Substitutions in a minibinder against the glutamate mutase sigma subunit

The target is the glutamate mutase sigma subunit from Actinomycetes.

Target sequence: MEAVTSVLRRVRVVVGSIGDDIHVVGITLLGHALRNAGADVIQLGIQTSPEEFVAAAVTEDADAVFVSSSNGHAGIFCPELVAGLREAGADPILYVGGNLSVSAATPWDEVRERFARMGFDRVYPPRTLPDQAVRDLADDLRARGSQNA

Starting binder sequence: SNSANLSAEDIATLREVHKQLIEIRDLVRGGKVTIGEVHKTINKLFLMFDGTGVSDEDKDLPLYLFFMIDISNDPAEIAELLDELIEAVAELLQ

Co-folded model of the target and the binder:
């Protein structure tokens, strides 16, 4: 319990639902899981603009940004977010999850590749539980630390 | 873990959540509400529920059900999940 509880100690994570998304449940549960793992969570809430994500990530010197989109509109807003982070010189670990496509007919591999090409380090399908994102973040941060040690 | 030590305020909140879950489930089954309207209601009820003093252990199932409803766009699936959530909240009130 102690080791798992502190795996993200001193890690700063920005969390929010992007654009016009009103879905609060997933980002709240993710916030709970991240805090339980020791992270400092900057919870932006719903209907958060790409500019607000960038400003928070820069101001807080975020290690990671987790973008939720449960209305299928992520593809509209995420390009501006990624571009804004790059323009600001910020390079947080960048995740996106939820219902990322308005069309149920679009194969998941196509959806995942689209967001990976934008620059997301991980792309989560619907129904992904927060504990998976916590473990992945711990792994990805460790991988970055190994590269820079 | 049991919820016997809930405050009177928490019990009143759970009763209100339970009542509104039944109302929205009936609207979904009657075809009288959009998916967007269901999600808005579920987001509100989730925040009310999550803010109670229900133990983390007792919250696990209801929080999972809130999550599953919030990401579903299938009215039949939503109605079935609402049935389960209604029952789960009712168990906390016993």
């Amino acid at each position: 319990m102690e080791a798992v509880t502190s795996v993200l100690r001193r890690v700063r994570v920005v969390v929010g639902s992007i654009g016009d998304d009103i879905h609060v449940v997933g980002i709240t549960l993710l916030g709970h899981a991240l805090r339980n793992a020791g992270a400092d969570v900057i919870q932006l809430g719903i209907q958060t603009s790409p500019e607000e994500f960038v400003a928070a990530a820069v101001t807080e010197d975020a290690d990671a940004v987790f973008v939720s989109s449960s209305n299928g509109h992520a593809g509209i807003f995420c390009p501006e977010l990624v571009a804004g982070l790059r323009e600001a010189g910020a390079d947080p670990i960048l995740y996106v999850g939820g219902n990322l496509s308005v069309s149920a007919a679009t194969p998941w591999d196509e959806v995942r590749e689209r967001f990976a090409r934008m620059g997301f380090d991980r792309v989560y399908p619907p129904r992904t539980l927060p504990d998976q994102a916590v473990r992945d973040l711990a792994d990805d941060l460790r991988a970055r630390g190994s590269q820079n040690a | 873990s049991n919820s016997a030590n809930l405050s009177a305020e928490d019990i009143a909140t759970l009763r209100e959540v339970h009542k509104q879950l039944i109302e929205i489930r009936d609207l979904v089954r009657g075809g009288k509400v959009t998916i967007g309207e269901v999600h808005k209601t579920i987001n509100k009820l989730f925040l009310m529920f999550d803010g109670t003093g229900v133990s983390d252990e007792d919250k696990d199932l209801p929080l999972y059900l809130f999550f599953m409803i919030d990401i579903s766009n299938d009215p039949a699936e939503i109605a079935e999940l609402l049935d389960e959530l209604i029952e789960a909240v009712a168990e906390l009130l016993q």

All structures and binding effects described here are inferred by computation, not measured.

The first candidate makes two substitutions in the starting binder, I71→E and P75→A. I71, in helix 3, rests against target R127 and hydrogen-bonds through its backbone to target N99, while P75, in helix 4, has no lasting contact. The pair is predicted to strengthen binding. E71 keeps the old contacts and adds hydrogen bonds to target S70 and the backbone of target R127, while A75 stays off the interface. Glutamate probably satisfies polar loop groups that isoleucine cannot, though this candidate alone cannot divide the credit. Both substitutions are kept in the reference, the best design so far and the basis for each new candidate.

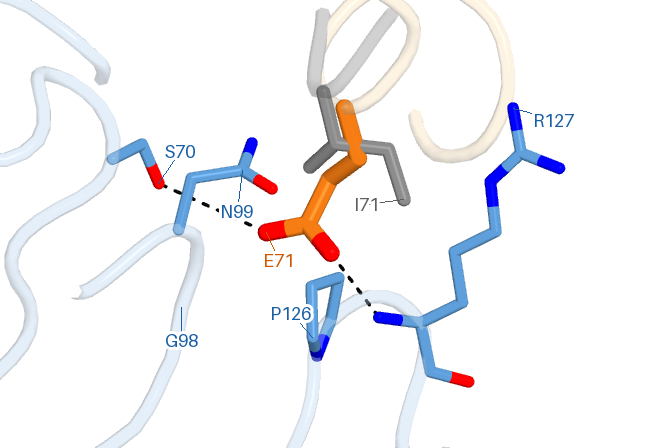
Binder I71→E, with the old side chain in gray, the new one in orange, and target S70, G98, N99, P126 and R127 in blue. Each close-up shows one of several predicted models, with close polar atoms joined by dashes; the discussion ignores those that don't recur across predictions.

The next candidate combines L47→A in helix 2 with N73→V in a loop. Binder L47 lies against target V24, and binder N73 only grazes target N99. This variant is predicted to perform worse than the reference. Neither new residue holds a contact, although binder N43 gains a hydrogen bond to the backbone of target I22. Alanine is probably too short to cover V24, but a cost from the valine cannot be excluded.

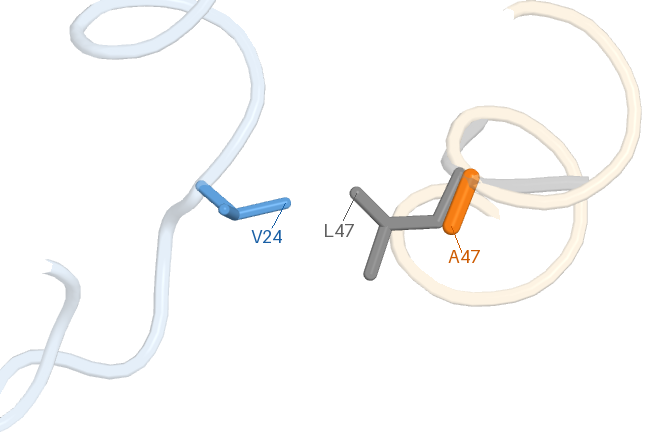
Binder L47→A beside target V24.

N43→H in helix 2 comes with F66→V in helix 3. Binder N43 sits against target V24 and hydrogen-bonds to its backbone, while binder F66 brushes target V25. Together the substitutions yield a far looser predicted binder. No reliable bound arrangement emerges, so there are no new contacts to interpret. Histidine may fit poorly against the target backbone, or removing the phenyl ring may unsettle the binder's own packing.

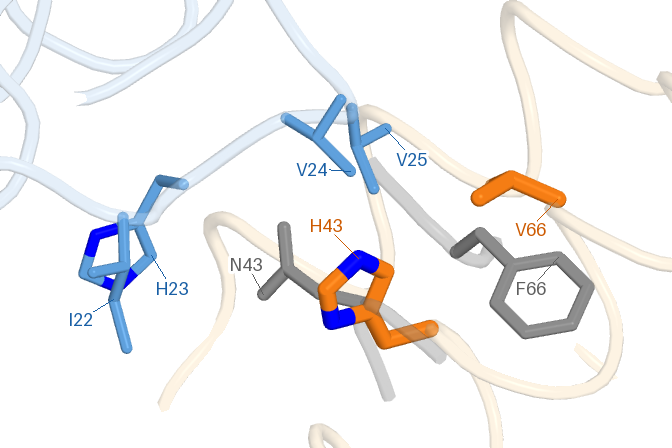
Binder N43→H and F66→V with target I22, H23, V24 and V25.

F66→Y and M68→R both fall in helix 3. Binder F66 has only its marginal contact with target V25, whereas binder M68 leans on target R127 and makes a backbone hydrogen bond to it. The pair greatly weakens predicted binding. Y66 remains at the fringe of V25, but R68 puts a positive charge close to that of R127. Repulsion is the likeliest explanation, though the tyrosine's effect is not separated from it.

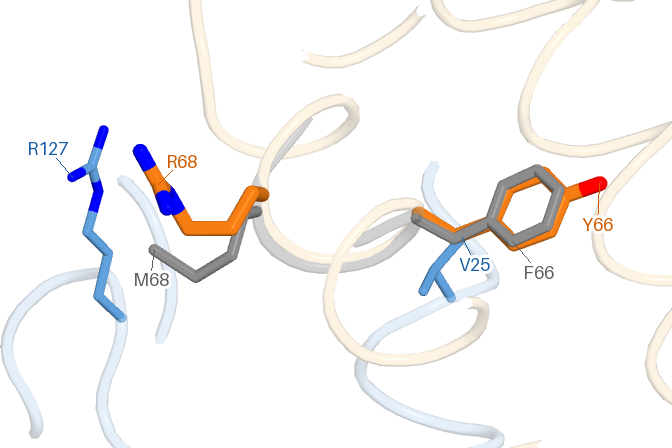
Binder M68→R and F66→Y with target V25 and R127.

E71→I restores the starting residue while leaving binder A75 in place. In the reference, E71 hydrogen-bonds to target S70, N99 and R127. The variant is computed to perform worse than the reference. Isoleucine retains the backbone bond to N99 and the packing against R127, but loses the bonds to S70 and the R127 backbone. This isolates a benefit of glutamate, most plausibly from those polar contacts, and E71 stays.

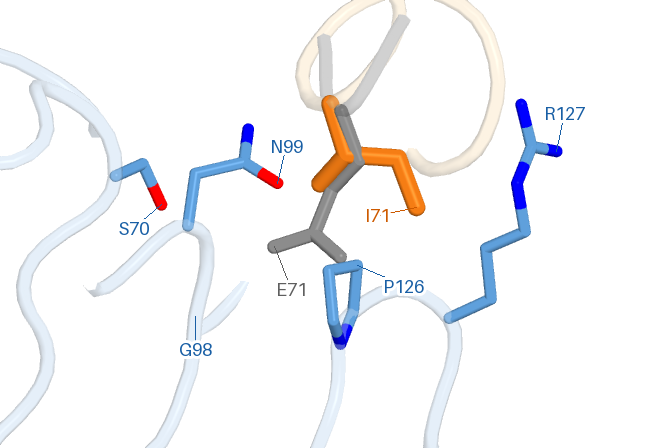
Binder E71→I among target S70, G98, N99, P126 and R127.

Another candidate introduces F46→Y in helix 2 and L63→Y in helix 3. Binder F46 covers V25, T28 and L29 on a target helix, and binder L63 also meets L29. The substitutions yield a much looser binder in the prediction. Y46 still reaches V25 and T28 but loses L29, which Y63 continues to touch. A hydroxyl may displace the ring at 46 from this largely nonpolar patch, although the added bulk at 63 could also contribute.

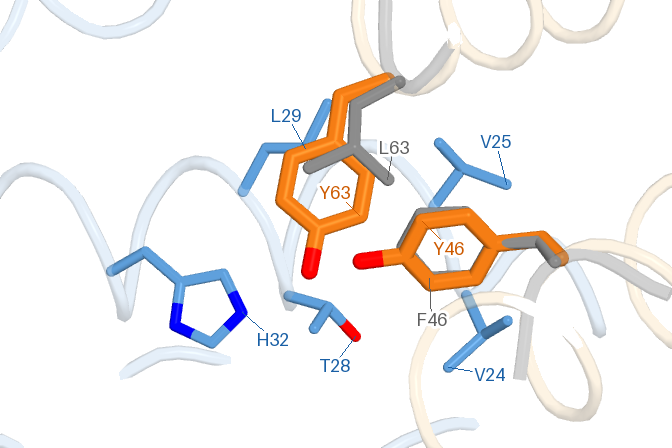
Binder F46→Y and L63→Y facing target V24, V25, T28, L29 and H32.

S72→D changes a binder loop residue that only just reaches target R127. It leaves predicted binding about as it is. The aspartate settles against R127 and forms a salt bridge, yet the reference keeps its serine. The attraction may be offset by the cost of stripping water from the charges, or may add little because binder E77 already pairs with that arginine.

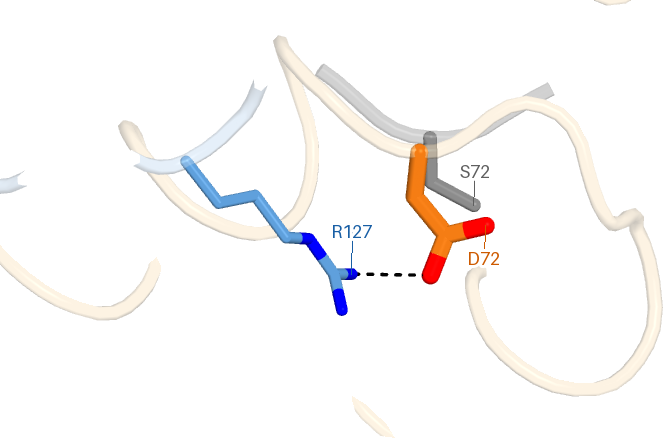
Binder S72→D beside target R127.

F46→W and D50→N both alter helix 2. Binder F46 spans target V25, T28 and L29, and binder D50 hydrogen-bonds to target H32. The variant is predicted to perform far worse than the reference. It cannot be placed on the target with confidence, so any reason is tentative. Tryptophan may be too large for the patch, and neutral asparagine may be a poorer partner for the histidine.

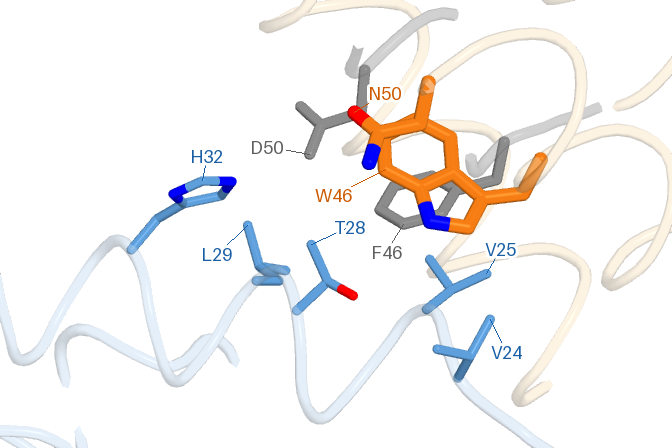
Binder F46→W and D50→N with target V24, V25, T28, L29 and H32.

L63→K and Y64→I change neighbors in helix 3 that touch target L29 and L129, respectively. They yield a binder expected to hold more loosely. K63 still lies against L29, but I64 has no steady contact, and binder M68 stops packing against target R127. The shorter isoleucine probably leaves this target loop less well supported, though the new positive charge may matter too.

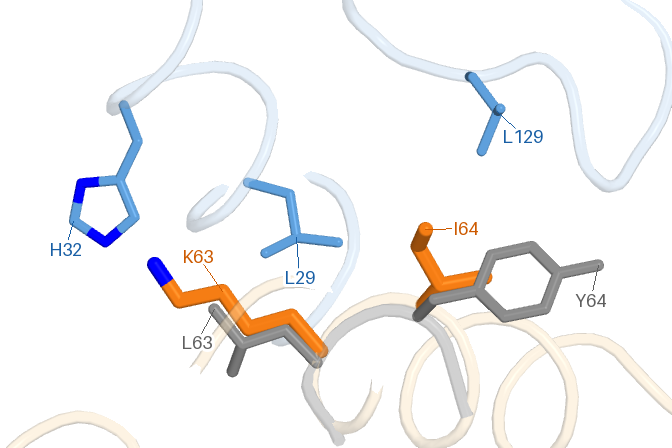
Binder L63→K and Y64→I near target L29, H32 and L129.

N73→L replaces the binder loop asparagine that skims target N99. The substitution strengthens predicted binding and joins E71 and A75 in the reference. L73 makes no lasting contact with the target, so the contacts do not explain the gain. An effect on the loop's shape is possible. The result also hints that the earlier loss with L47→A and N73→V owes more to the alanine, although valine and leucine need not behave alike.

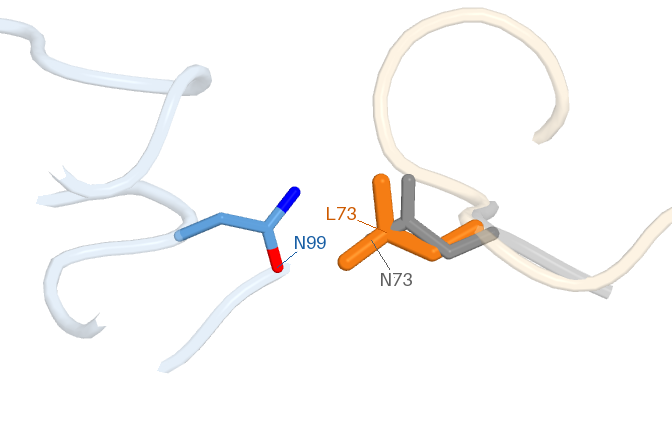
Binder N73→L near target N99.

A8→P lies in binder helix 1, where the alanine has no steady target contact. The variant is predicted to perform on par with the reference and is not retained. Proline makes no contact either, although the backbone hydrogen bond from binder E71 to target N99 drops out of the model. A site away from the interface and near the start of a helix plausibly tolerates proline.

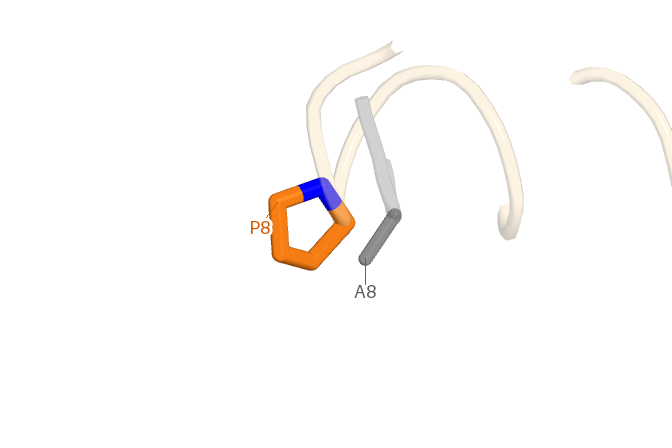
Binder A8→P, with no target residue near enough to draw.

D60→R reverses a charge in helix 3, at a position with no persistent target contact. It yields a far looser predicted binder. R60 makes no steady contact itself, but the interface shifts. Binder H39 loses its hydrogen bond to target H23, and binder D70 leaves target H23 and V25 for a salt bridge with target R127. Binder N43 gains a bond to the backbone of target I22, and binder E71 now touches H23. The reversal may act indirectly, through the binder's overall charge or the seating of its helices.

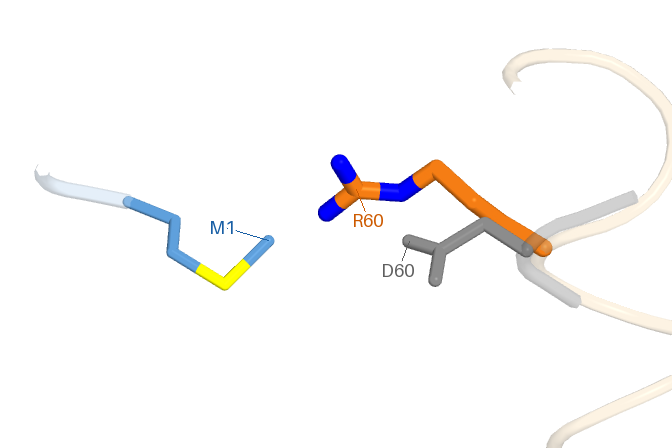
Binder D60→R with target M1.

N43→S is paired with S72→Y. Binder N43 holds target V24 through packing and a hydrogen bond to its backbone, and in the current reference binder S72 hydrogen-bonds to target R127. The pair sharply weakens modelled binding. S43 only brushes target I22 through V25, Y72 lies against R127, and binder E77 loses its salt bridge to that arginine. Serine seems too short to replace the asparagine, and tyrosine may crowd the charge pair, so either could be responsible.

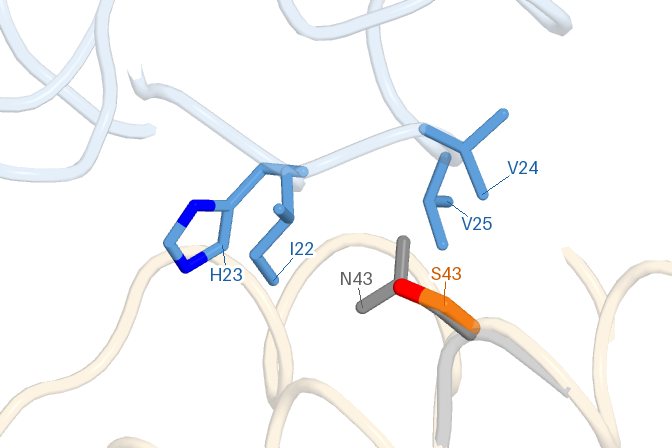
Binder N43→S beside target I22, H23, V24 and V25.

F67→K and E71→L are both in helix 3. Binder F67 bridges V25, G26 and L29 on the target helix and R127, T128 and L129 on the target loop, while binder E71 bonds to target S70, N99 and R127. The variant is computed to perform far worse than the reference. K67 only touches L29 and bonds to the T128 backbone. L71 keeps the backbone bond to N99 and meets target P126, but loses the other hydrogen bonds. The earlier E71→I result suggests that losing glutamate accounts for some of the drop, and losing the broad aromatic contact probably adds to it.

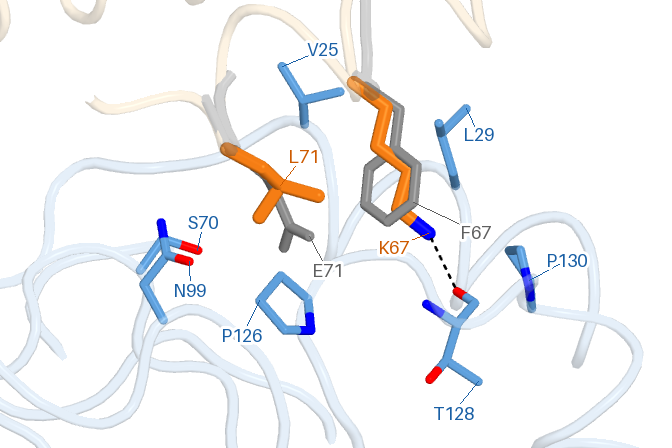
Binder F67→K and E71→L with target V25, L29, S70, N99, P126, T128 and P130.

L63→D in helix 3 comes with E77→D in helix 4. Binder L63 rests on target L29, and binder E77 forms a salt bridge with target R127. The substitutions yield a tighter predicted binder, and both enter the reference. D63 still touches L29 and D77 keeps the salt bridge, so the contacts offer no clear explanation. Extra negative charge at 63 or a better placed carboxylate at 77 might help, but neither is tested alone.

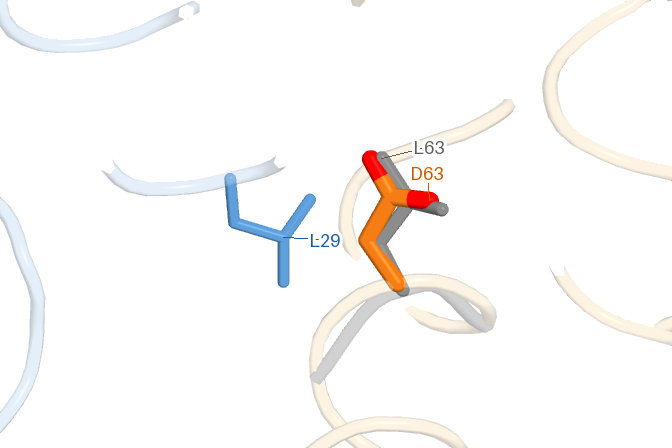
Binder L63→D beside target L29.

The best design overall carries L63→D, I71→E, N73→L, P75→A and E77→D. It is predicted to bind far better than the starting design, and its interface is modelled with confidence.

Final binder sequence: SNSANLSAEDIATLREVHKQLIEIRDLVRGGKVTIGEVHKTINKLFLMFDGTGVSDEDKDLPDYLFFMIDESLDAADIAELLDELIEAVAELLQ

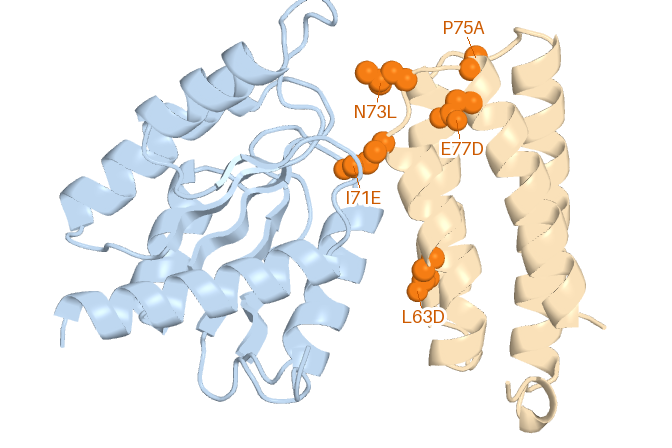
The whole final complex, with the target in pale blue, the binder in pale orange and the side chains that differ from the start as orange spheres.

The predictions favor a binder that covers target V24 to L29 and the loop from R127 to L129 with large, mostly nonpolar side chains. Phenylalanines at binder positions 46 and 67 form the center, flanked by L47 on target V24, Y64 on target L129 and M68 on target R127. Around them, binder H39 hydrogen-bonds to target H23, N43 to the backbone of target V24 and D50 to target H32, while binder D70 rests on target H23 and V25. Support for these residues comes from modelled contacts and paired substitutions, and H39 and D70 are never varied.

The clearest individual preferences are glutamate at binder position 71, which reaches target S70 and the R127 backbone, and leucine at 73, whose benefit is unexplained. Aspartates at 63 and 77 are favored as a pair, whereas a further salt bridge to target R127 from position 72 brings no evident gain. The predictions argue against shortening binder residues 43, 47 or 64, enlarging the ring at 46, or giving up the ring at 67. They also disfavor new positive charge along helix 3: every candidate with lysine or arginine at 60, 63, 67 or 68 is expected to bind more weakly, although only D60→R shows this on its own.